Scientist: The surface this nanobody covers is a group of helices and an adjoining loop on a bacterial chemotaxis phosphatase CheX-like domain-containing protein. Both chains are numbered sequentially, without antibody numbering.

The target is MLENLKAATFEVLETMFFLFPETLEGVAGLFHGPGVRAWVPIQGPKGLRVGLTVPLKMAQEMGANFLGISTDQLSQEKMEDVLKEAANMVAGAFLGREKASADFHLMPPQITILNLDEEKWEENGNHVLFAVDDYGMEVFLEKNGNS

The starting binder is QVQLVESGGGLVQAGGSLRLSCAASGRSTLNYVIGWFRQAQGKEREFVATIFSYSRITYYTNSVKGRFTISRDDATNTVYLQMNSLKPEDTAIYYCAAGPPGPGGLPGDYDAADYWGQGTQVTVSS

Colleague: All structures and outcomes here are computed, and no binder has been made or assayed.

Scientist: The starting binder is our baseline. What about mutating its N to H at position 31 and G to W at 102? In CDR1, N31 hydrogen-bonds to target N88 and M107; in CDR3, G102 grazes target M16 and M89.

Colleague: Predicted affinity is about unchanged, so neither is kept. H31 bonds to target N88 and L106, apparently trading one polar arrangement for another, while W102 finds no lasting contact.

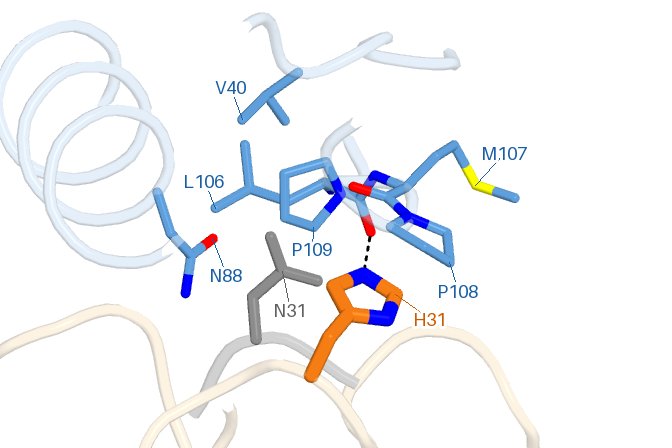
N31H near target N88 and L106, with old side chains gray, new ones orange and target residues blue. Only one of the repeated predictions is pictured each time, with dashes for its possible hydrogen bonds; the text counts only contacts that most of the models share.

Scientist: In CDR2, take F to L at 52 and S to G at 55. F52 lies against target M16, F66, E85 and M89; S55 touches F66 and V82 and hydrogen-bonds to E85.

Colleague: That is expected to reduce affinity. No reliable pose emerges, perhaps because glycine removes the hydroxyl that bonds to target E85.

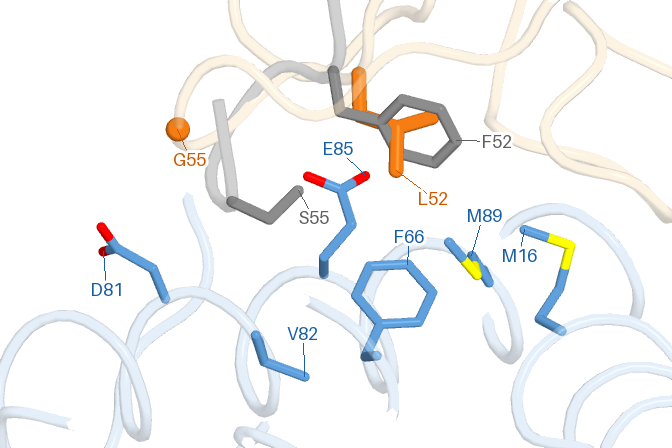
F52L and S55G near target M16, F66 and E85.

Scientist: And S to Q at 55, beside target E85, with P to R at 101? That proline rests on target N88 and M89.

Colleague: The design is less likely to bind, by the model. Its placement is uncertain, though both longer side chains might crowd the helix.

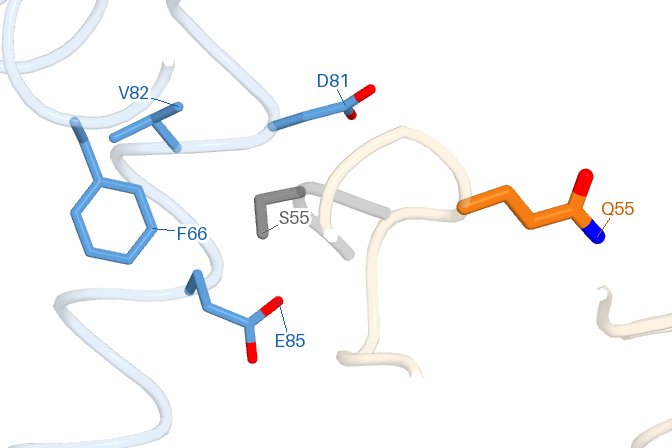
S55Q overlaid on the baseline pose, near target V82 and E85.

Scientist: At those same contacts, what about S to R at 55 and P to S at 101?

Colleague: Predicted affinity is lower, again without a dependable pose. Arginine could complement target E85 in charge, but may not fit where serine sits.

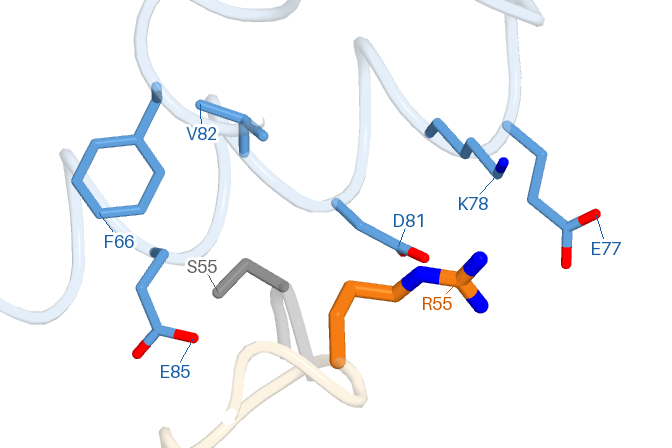
S55R overlaid on the baseline pose, near target D81 and E85.

Scientist: Consider S to Q at 28 and G to Y at 102. S28 has no regular partner, and G102 only brushes target M16 and M89.

Colleague: This is expected to be a stronger binder and becomes the baseline. Q28 hydrogen-bonds to target H105, and Y102 settles against target G92 and A93, whose small size probably leaves room for a ring. Either mutation could be responsible.

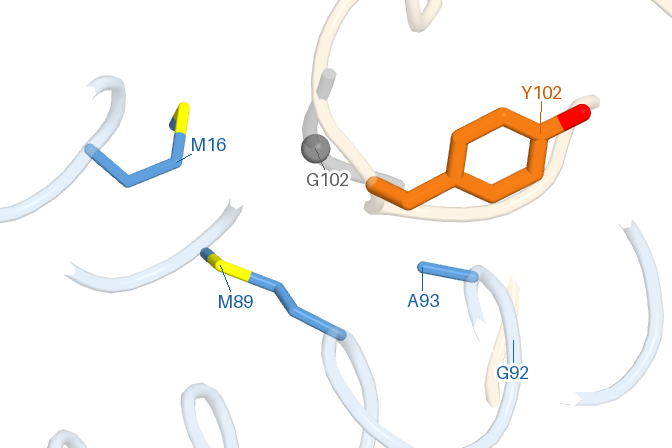
G102Y near target M89, G92 and A93.

Scientist: What of Y to I at 54 and P to A at 103? Y54 covers target K84, E85, N88 and P109; P103 meets E11, V12, T15 and M16.

Colleague: The model makes binding less likely. I54 loses target N88 and its backbone bond to E85, and A103 loses its contacts. Binder Y102 picks up target E11, V12 and T15, apparently without compensating.

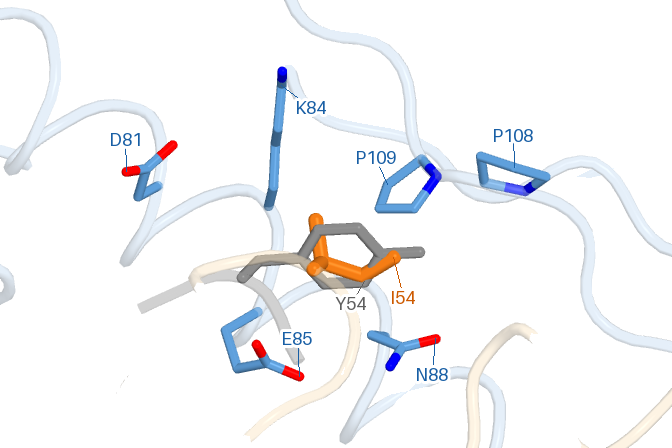
Y54I near target E85, N88 and P109.

Scientist: Suppose we change F to R at 52, which touches target M16, E85 and M89, and Y to F at 54, over target K84, E85, N88 and P109.

Colleague: The pair is expected to enhance affinity greatly, and both carry forward. R52 lies against target E85 and M89, plausibly offering charge to the glutamate and its aliphatic stem to the methionine. F54 keeps the backbone bond to E85 and reaches target P108 as well as P109. Their contributions can't be separated.

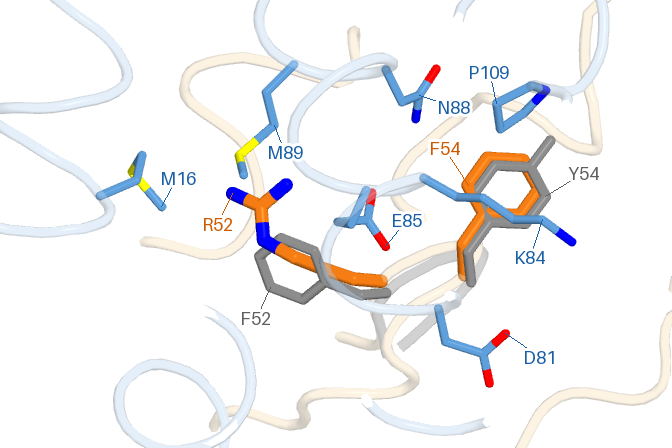
F52R and Y54F near target E85, M89 and P109.

Scientist: How about S to D at 53 and S to N at 55? Both serines hydrogen-bond to target E85, S53 through its backbone.

Colleague: Predicted affinity is far lower, with no trustworthy pose. Aspartate may be repelled by target E85, and asparagine may be too bulky.

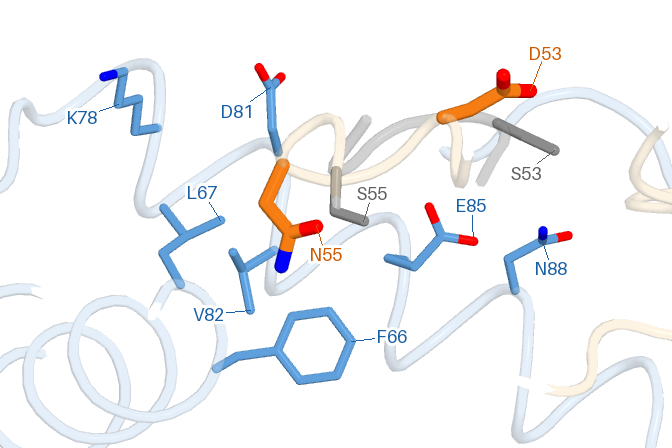
S53D and S55N overlaid on the baseline pose, near target D81 and E85.

Scientist: And F to I at 54 with S to V at 55? The ring touches target N88, P108 and P109, and the serine bonds to E85.

Colleague: We expect a much weaker binder. I54 gives up target N88 and P108. V55 keeps its backbone bond to target E85 but has no hydroxyl to offer, and binder S53 loses its bond too. The grip on that glutamate probably loosens.

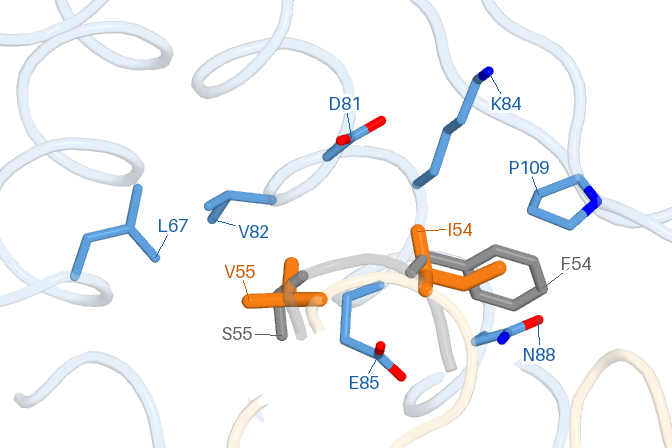
F54I and S55V near target E85, N88 and P109.

Scientist: Take S to N at 55, the partner of target E85, with P to A at 103, which now scarcely reaches target M16.

Colleague: By the model, this is far less likely to bind, and no convincing pose appears. Since the proline contributes little contact, suspicion falls on position 55, although proline may also shape CDR3.

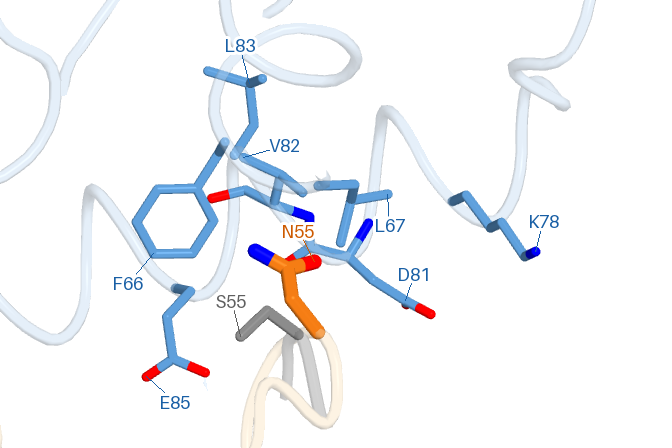
S55N overlaid on the baseline pose, near target F66, V82 and E85.

Scientist: What about F to R at 54 and S to R at 55? Both currently sit against target E85, with the ring also on its prolines.

Colleague: That is expected to reduce affinity sharply. The pose is unresolved, but nearby acidic residues seem insufficient to make up for losing the ring and the small hydroxyl side chain.

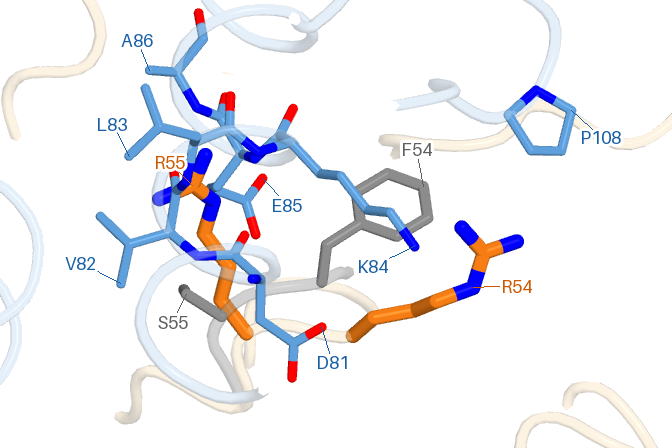
F54R and S55R overlaid on the baseline pose, near target D81 and E85.

Scientist: Consider L to M at 30 and F to Y at 54. L30 skims target P108, and F54 contacts E85, N88, P108 and P109.

Colleague: Predicted affinity is lower. M30 makes no persistent contact, and Y54 exchanges target P108 for K84. Losing touch with that proline might matter, but these modest shifts don't clearly explain the result.

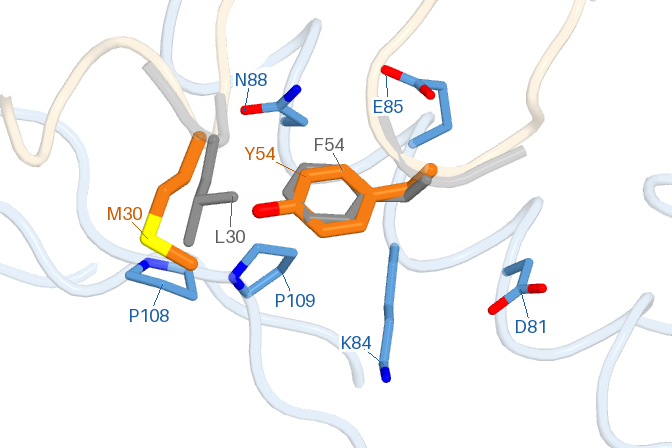
L30M and F54Y near target K84, P108 and P109.

Scientist: In CDR3, what about G to V at 99 and P to N at 101? G99 has no stable contact, while P101 touches target N88, G92 and L106.

Colleague: This design is more likely to bind, by the model, and is the new baseline. N101 hydrogen-bonds to the side chain and backbone of target N88. Binder N31 releases N88, binder L30 bonds to it through its backbone, and Q28 reaches the backbone of target S101 and A102. That rearranged network may explain the gain, though V99, still without a partner, could influence loop shape.

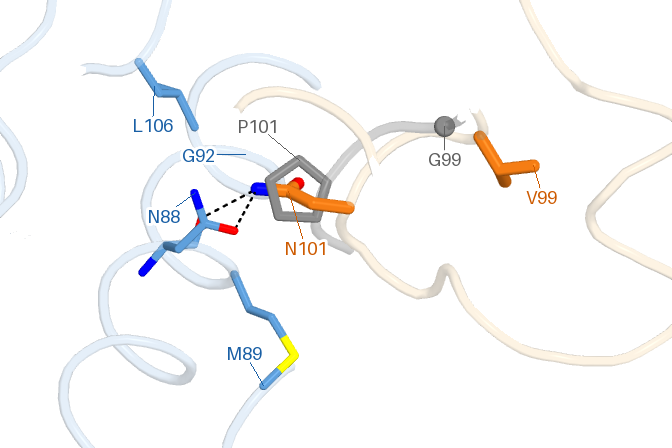
G99V and P101N near target N88 and G92.

Scientist: And L to R at 30 with P to R at 103? L30 now bonds to target N88 and lies along L106, M107 and P108; P103 hardly meets target M16.

Colleague: It is expected to be a far weaker binder. R30 keeps the loop contacts but loses the N88 bond, and R103 only grazes target E11. Binder Y102 loses E11, and Q28 its bond to target S101, so the arginines seem to disturb their neighbours.

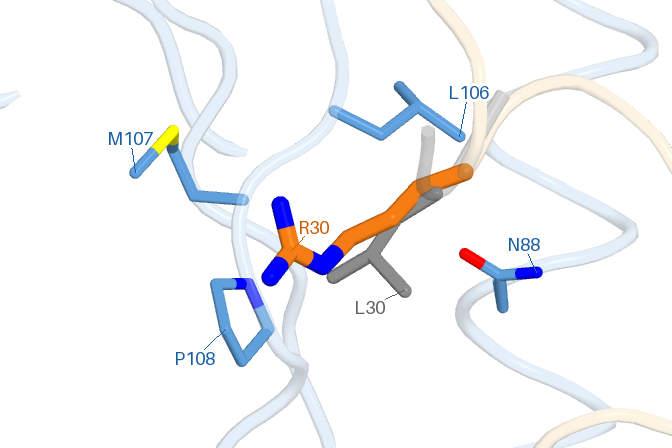
L30R near target N88, L106 and P108.

Scientist: What about R to Q at 27 and N to F at 31? R27 leans on target H105, and N31 hydrogen-bonds to the backbone of target F104 and L106.

Colleague: Predicted affinity falls steeply. Q27 adds a bond to target H105, and F31 touches target L95 and L106, but its ring cannot replace asparagine's hydrogen bonds, a likely cost. Binder Q28 also loses its bond to target S101.

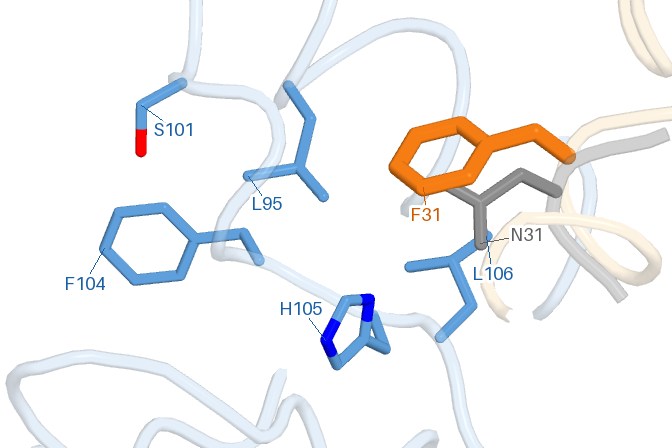
N31F near target L95, F104 and L106.

Scientist: Which design comes out best overall?

Colleague: The one carrying Q28, R52, F54, V99, N101 and Y102, with a confidently modelled interface and much higher predicted affinity than the start.

Its sequence is QVQLVESGGGLVQAGGSLRLSCAASGRQTLNYVIGWFRQAQGKEREFVATIRSFSRITYYTNSVKGRFTISRDDATNTVYLQMNSLKPEDTAIYYCAAVPNYPGGLPGDYDAADYWGQGTQVTVSS

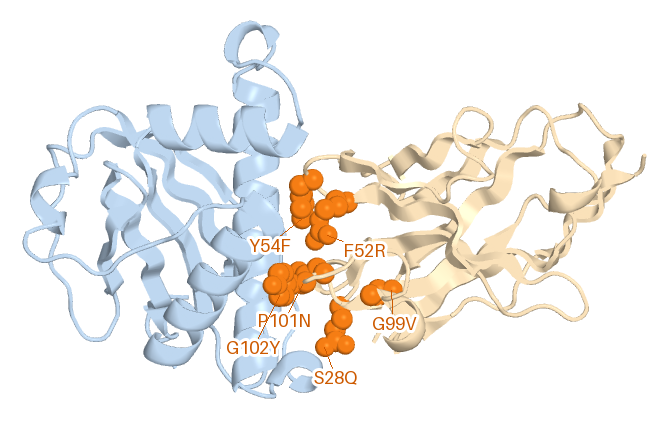
The final complex, with target pale blue, binder pale orange and side chains differing from the start as orange spheres.

Scientist: So what does this target want from a binder?

Colleague: Around target E85, the predictions favor a positive R52, which forms a salt bridge in the final model, a small hydroxyl at 55, and phenylalanine at 54 reaching toward target P109. Binder I57 covers the hydrophobic target F66 and L67.

Elsewhere they favor amides: N101 for target N88, and Q28 and N31 for the backbone around target F104. Leucine at 30 suits the target's L106 to P108 stretch, and tyrosine at 102 combines hydrophobic contact with bonds to target E11 and T15.

The mutations all came in pairs, so individual preferences remain inferences. Still, the predictions argue against replacing S55, putting an acid at 53, removing the ring at 54, putting phenylalanine at 31, or adding arginines at 30 and 103.